# A nanobody against a Bacillota Smr domain

We begin with a nanobody of 112 residues, which sits against the loops of an Smr domain-containing protein from Bacillota using both its CDRs and its framework. Every structure we look at is predicted, and every verdict on binding is computed from those structures rather than measured.

Here is the target: MRLINIEHGYPKVEEAIKKLKFELSTLRRIGVREVKVIHGYGSSGTGGSIRQAAHRYLSEQQRIGRIKNFCAGESFGPFEAAGRKMLELSPGLRKDPDWGRQNDGITIVLLR

And here is the starting design: EVQLVESGGGLVQAGGSLRLSCVASGITISGSSLAWYRQPPGNERDWVATIRGSSTAYADSVKGRFTVSRDNAKNTLYLQMNSLEPEDTATYYCWDARNKIWGQGTLVTVSS

In silico complex, binder last:
């Protein structure tokens, strides 16, 4: 699984999303299928905004068919339908260290 | 200060049983999602089991052999491990998702 850290350096939301767009496009082009986006949550006062903007972008990418699915880290576990759907699409995700951890600082993305 | 302390690890013969405990201090565990993870030698930390409310979930490799439970009066999370195999050898960690804290780990060694 490839990592994209869009929280590093505490960027403004616009800068973080520009990085996300660029890195996802690059990874999709080279055939990467599973991505973990590290966006943080609330601790610096900007993590919530970056997370929200990243989820808006990913929702749109899913709607237009560029990504297969994504799952918020807090839902990435056995008790949430969203997490179970990710395992249906990619069973190897069960081995990820964030499975079941409710880590709200990350989001899991499945590229087409 | 919030702290999780695991105990009950040790050396056991294949086919044997162990009961691990994770005692919480500085918090009440009754409202938390609690989990066990394990780290085999030279490997990453793998999810084992989670308890949230009355619901439990298990990794396929331990289903039917391990049971997660808790005792709210003792503020303690348990892992009952039966029919142990050498592949269960690992350091076992408890995780509290609400407080985002790990225990220090307890080593389980299963010999053949």

We number residues sequentially along each chain, without an antibody numbering scheme.

On one side of the interface, the binder's CDR2 gathers around target Phe79. Binder Thr50, Arg52, Ser55 and Ala57 all touch it, and Arg52 also forms a salt bridge with target Glu80. On the other side, binder Tyr37 hydrogen bonds to the backbone of target Trp99, Gly100 and Arg101, and joins binder Trp95 and Trp102 in packing against that arginine. Binder Trp47 rests on target Pro78 and Trp99, while binder Ser33 and Ala97 meet target Gln102.

We compare each mutant with the parent, meaning the best design so far.

## A57V

Our first substitution, A57V, is predicted to impair binding. The CDR2 alanine lies against target Pro78 and Phe79, and with valine there the complex has no reliable pose. A branched side chain may need more room than these rings allow. We keep the alanine.

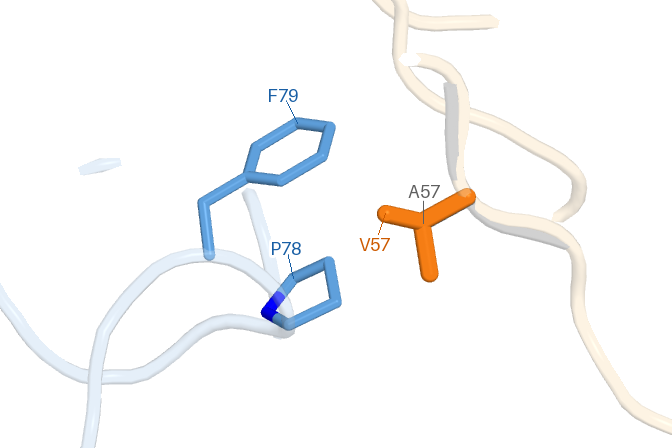
A57V, overlaid on the parent's pose beside target Pro78 and Phe79, with the old side chain gray, the new one orange and the target blue. The close-ups each come from a single predicted structure, whose polar contacts are dashed; a bond that most other predictions lack is treated as absent in the text.

## S30A/K100R

The pair S30A/K100R is predicted to impair binding too. Binder Ser30, in CDR1, has no lasting contact with the target, while Lys100, in CDR3, forms a salt bridge with target Asp104. Arginine keeps the charge but changes its shape and reach. With no trustworthy pose and both changes made together, we cannot say which is responsible, and we drop both.

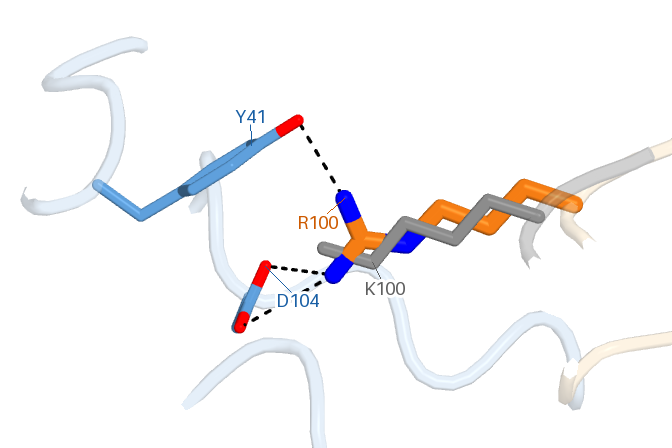
The K100R substitution with target Tyr41 and Asp104.

## S55P

With S55P, the prediction is impaired binding. The CDR2 serine leans on target Phe79, whereas the proline mutant cannot be placed with confidence. Proline restricts the backbone and removes an amide hydrogen, so it may distort the loop. The parent stands.

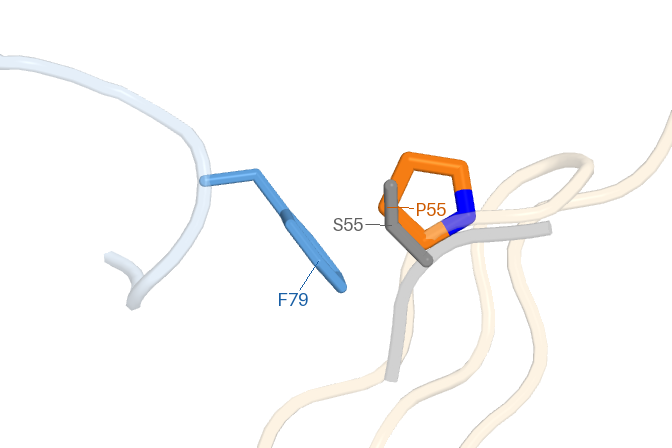
S55P beside target Phe79.

## S55R

At the same position, S55R is predicted to improve binding. Arginine still packs against target Phe79 and adds a hydrogen bond to that residue's backbone. Its long side chain offers both a nonpolar surface and a hydrogen-bonding tip, which plausibly outweighs bringing a positive charge near target Arg84. This mutant becomes the parent.

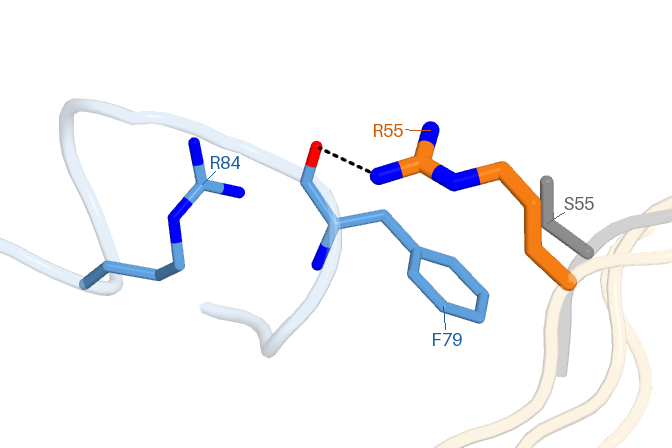
S55R with target Phe79 and Arg84.

## W95F

In CDR3, W95F is predicted to impair binding severely. The tryptophan lies against target Arg101 and hydrogen bonds to its backbone. Phenylalanine is aromatic too, but it is smaller and has no ring NH to donate. The mutant has no dependable pose, suggesting that an aromatic ring alone is insufficient. We retain the tryptophan.

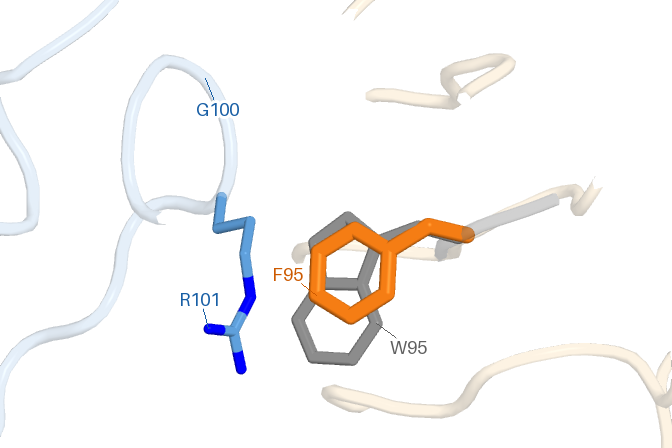
W95F beside target Gly100 and Arg101.

## W95G

W95G is likewise predicted to impair binding by a wide margin. Glycine removes the whole side chain that packs and hydrogen bonds with target Arg101, probably leaving a cavity. Again the pose is uncertain, and the parent is unchanged.

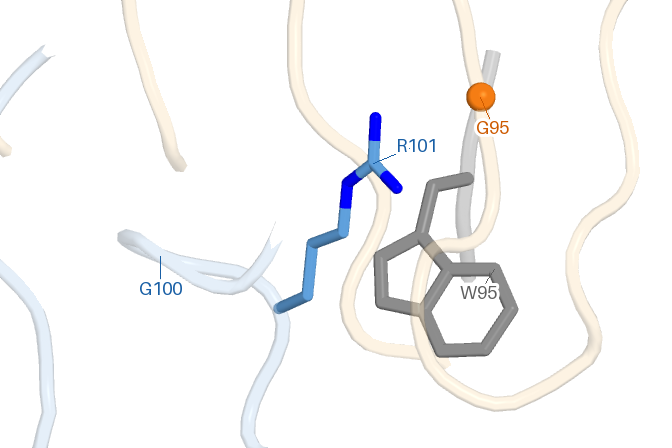
W95G beside target Gly100 and Arg101.

## A59E

Moving to the end of CDR2, A59E is predicted to improve binding. The alanine makes no consistent contact, and the glutamate only grazes target Arg94. A negative charge near that arginine may be favorable even without a salt bridge, though so faint a contact does not fully explain the gain. We carry Glu59 forward with Arg55.

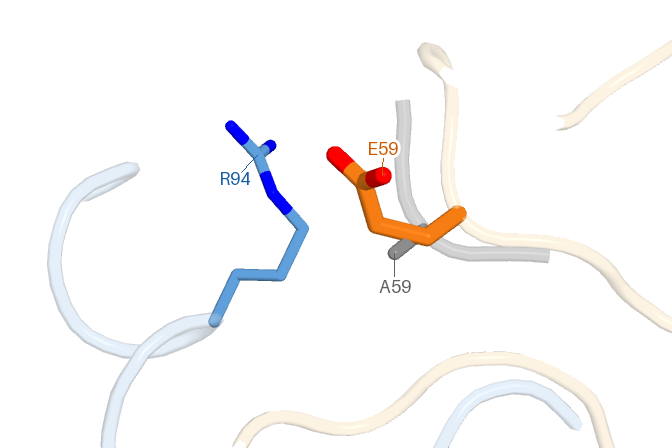
A59E with target Arg94.

## A57H

For A57H, we see a prediction of greatly impaired binding. A histidine ring replaces the methyl group that sits against target Pro78 and Phe79, and no convincing pose emerges. As with valine, crowding is the likely explanation. Alanine stays.

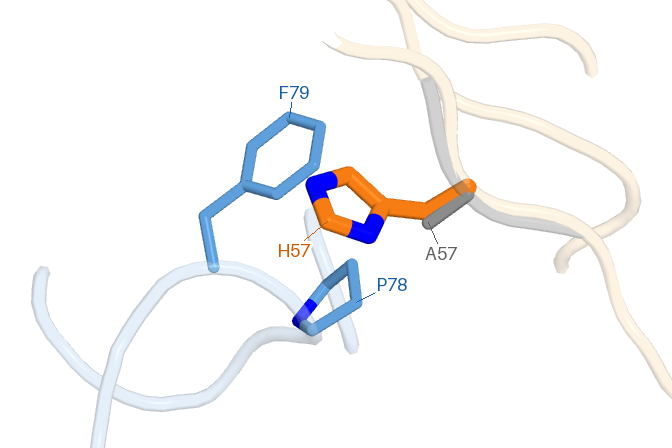
A57H, overlaid on the parent's pose, with target Pro78 and Phe79.

## S33P

Over in CDR1, S33P is predicted to impair binding. The serine hydrogen bonds to target Gln102. Proline still touches that glutamine but loses the bond, so simple contact seems a poor replacement for a polar partner. We keep the parent.

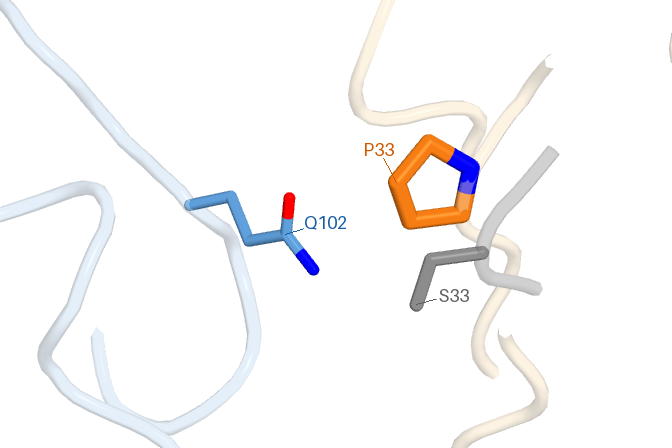
S33P beside target Gln102.

## S33H

Binding is also predicted to be impaired by S33H. Yet histidine keeps a hydrogen bond to target Gln102, adds one to the backbone of target Gly100, and packs against target Phe79 and Gln102. These contacts do not explain the loss. Fitting or burying the larger polar ring may carry a cost, and the lesson is that extra contacts need not make a better design. The serine remains.

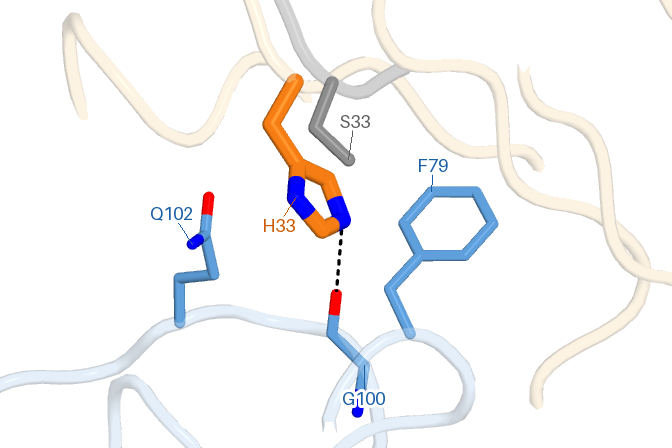
S33H with target Phe79, Gly100 and Gln102.

## I51K/R55Y

Together, I51K/R55Y are predicted to impair binding sharply. In the parent, binder Ile51 only brushes target Phe79, while Arg55 packs against it. The mutant has no reliable pose. Lysine may disturb a position that usually faces the nanobody's core, or tyrosine may fit poorly where a flexible arginine lay. We cannot separate these possibilities, and neither substitution is kept.

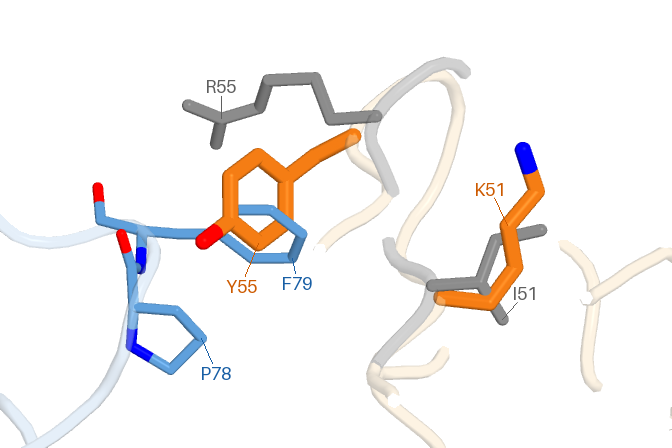
I51K/R55Y, overlaid on the parent's pose, with target Pro78 and Phe79.

## R55G

On its own, R55G is predicted to impair binding greatly. Where arginine packs against target Phe79, glycine hardly reaches it. A salt bridge appears elsewhere, between binder Asp60 and target Arg94, but evidently does not compensate. This suggests that covering the phenylalanine matters, although glycine may also loosen the loop. We keep Arg55.

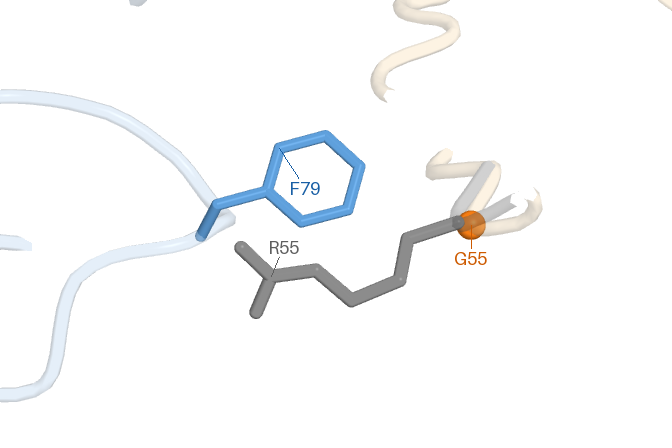
R55G beside target Phe79.

## R52I/A57V

The combination R52I/A57V is predicted to impair binding heavily, and it yields no credible pose. Binder Arg52 both packs against target Phe79 and pairs with target Glu80, and isoleucine cannot form that salt bridge. But the valine, replacing the alanine against target Pro78 and Phe79, is already unfavorable alone in an earlier parent, so we cannot tell how much Arg52 contributes. Both are discarded.

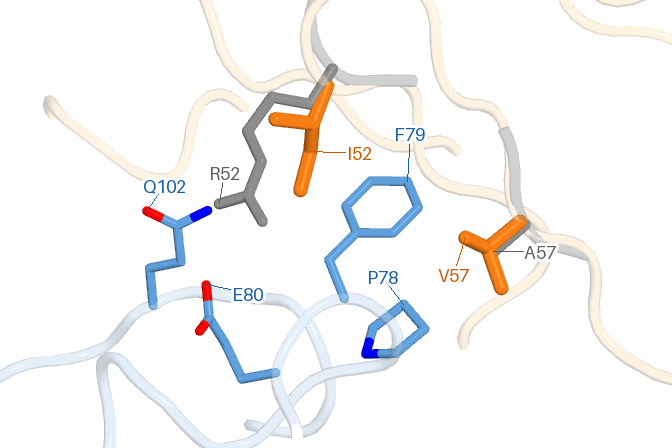
R52I/A57V, overlaid on the parent's pose, with target Pro78, Phe79, Glu80 and Gln102.

## W95R

Back in CDR3, W95R is predicted to impair binding substantially, and leaves the pose unresolved. Arginine can donate hydrogen bonds, but it lacks tryptophan's broad ring and would put a positive charge beside target Arg101. Taken with phenylalanine and glycine, this suggests that the site needs the indole's particular combination of shape and hydrogen bonding. Trp95 stays.

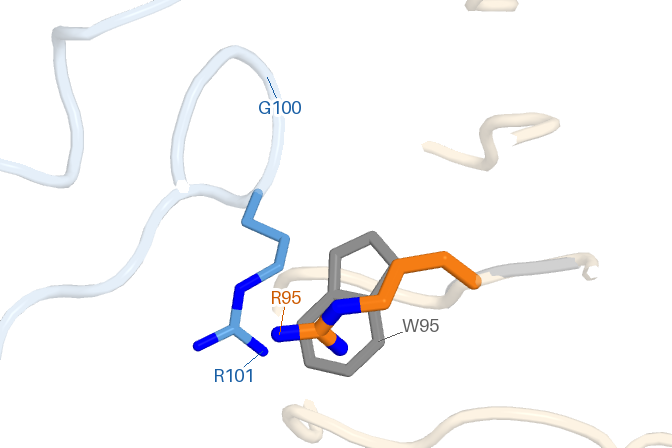
W95R beside target Gly100 and Arg101.

## T56Y/A97N

A large impairment of binding is predicted for T56Y/A97N. Binder Thr56, in CDR2, scarcely touches target Phe79, and Ala97, in CDR3, sits against target Gln102. Both replacements are bigger, and either might crowd the interface. Without a dependable pose or the single mutants we cannot choose between them, so we stay with the parent.

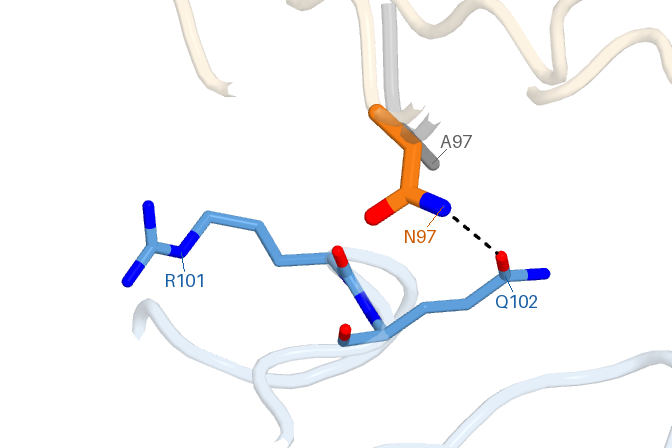
The A97N substitution with target Arg101 and Gln102.

## S33T/T50S

S33T/T50S is predicted to improve binding greatly. In CDR1, threonine preserves the serine's hydrogen bond to target Gln102 and gains packing against target Phe79. In CDR2, the smaller Ser50 still touches that phenylalanine, as Thr50 does in the parent. The salt bridge between binder Asp60 and target Arg94 also appears.

In effect, a methyl group moves from one position beside the ring to another, which may give a closer fit. The credit belongs to the pair, since neither is tested alone, and we carry both forward.

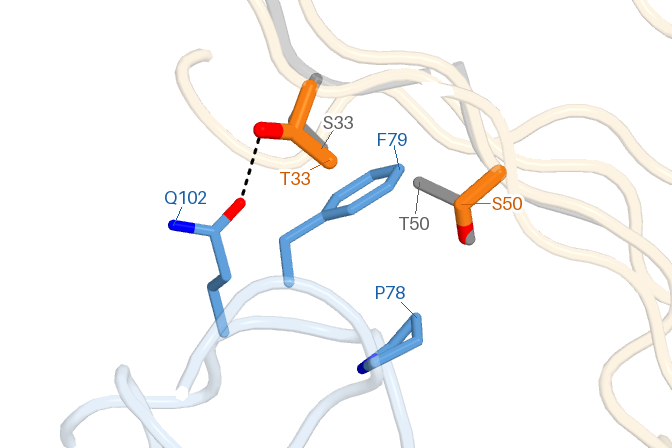
S33T/T50S with target Pro78, Phe79 and Gln102.

## S50G/A57G

With S50G/A57G, binding is predicted to be strongly impaired. In the parent, both binder residues pack against target Phe79, and Ala57 also meets target Pro78. The glycines only skim the phenylalanine, and the proline contact is lost. Thinner packing or a more flexible CDR2 could be responsible, and we cannot apportion the effect between the positions. The parent stands.

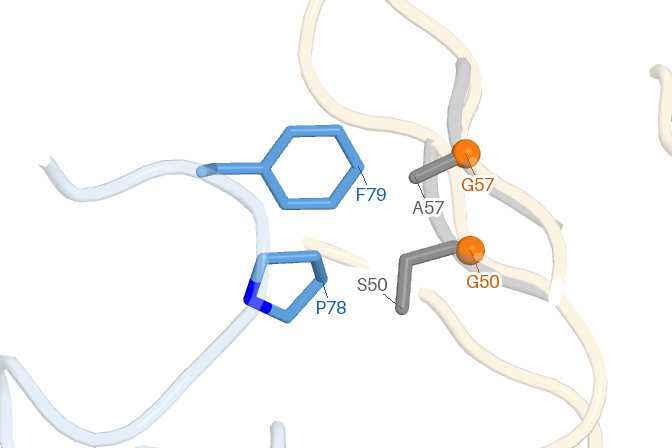
S50G/A57G with target Pro78 and Phe79.

## What this target wants

The best design overall carries S33T/T50S/S55R/A59E. Its interface is modelled with confidence, and it is predicted to bind far better than the starting design.

Here is its sequence: EVQLVESGGGLVQAGGSLRLSCVASGITISGSTLAWYRQPPGNERDWVASIRGSRTAYEDSVKGRFTVSRDNAKNTLYLQMNSLEPEDTATYYCWDARNKIWGQGTLVTVSS

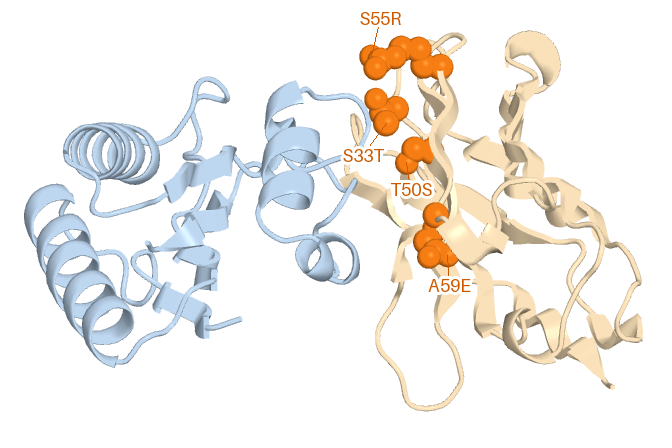
The whole final complex, with the target pale blue, the binder pale orange and the side chains that differ from the start as orange spheres.

Around target Pro78 and Phe79, the predictions favor a close fit. That means alanine at binder position 57, the pairing of Thr33 with Ser50, and an arginine at 55 that can lie against the phenylalanine and reach its backbone. Position 33 seems to suit a small hydroxyl side chain that hydrogen bonds to target Gln102.

At target Arg101, they favor binder Trp95 over every replacement we try. Binder Tyr37, Trp47 and Trp102 supply further aromatic contacts along this stretch of the target, though we never vary them.

Around these patches, the preferred design matches charges: binder Arg52 with target Glu80, binder Lys100 with target Asp104, and binder Asp60, next to the new Glu59, with target Arg94. The individual value of those salt bridges remains untested.

The predictions argue against extra bulk at binder position 57, proline at 33 or 55, histidine at 33, and glycines that strip away the packing around target Phe79. They favor enclosing that ring without crowding it, while keeping the tryptophan against target Arg101.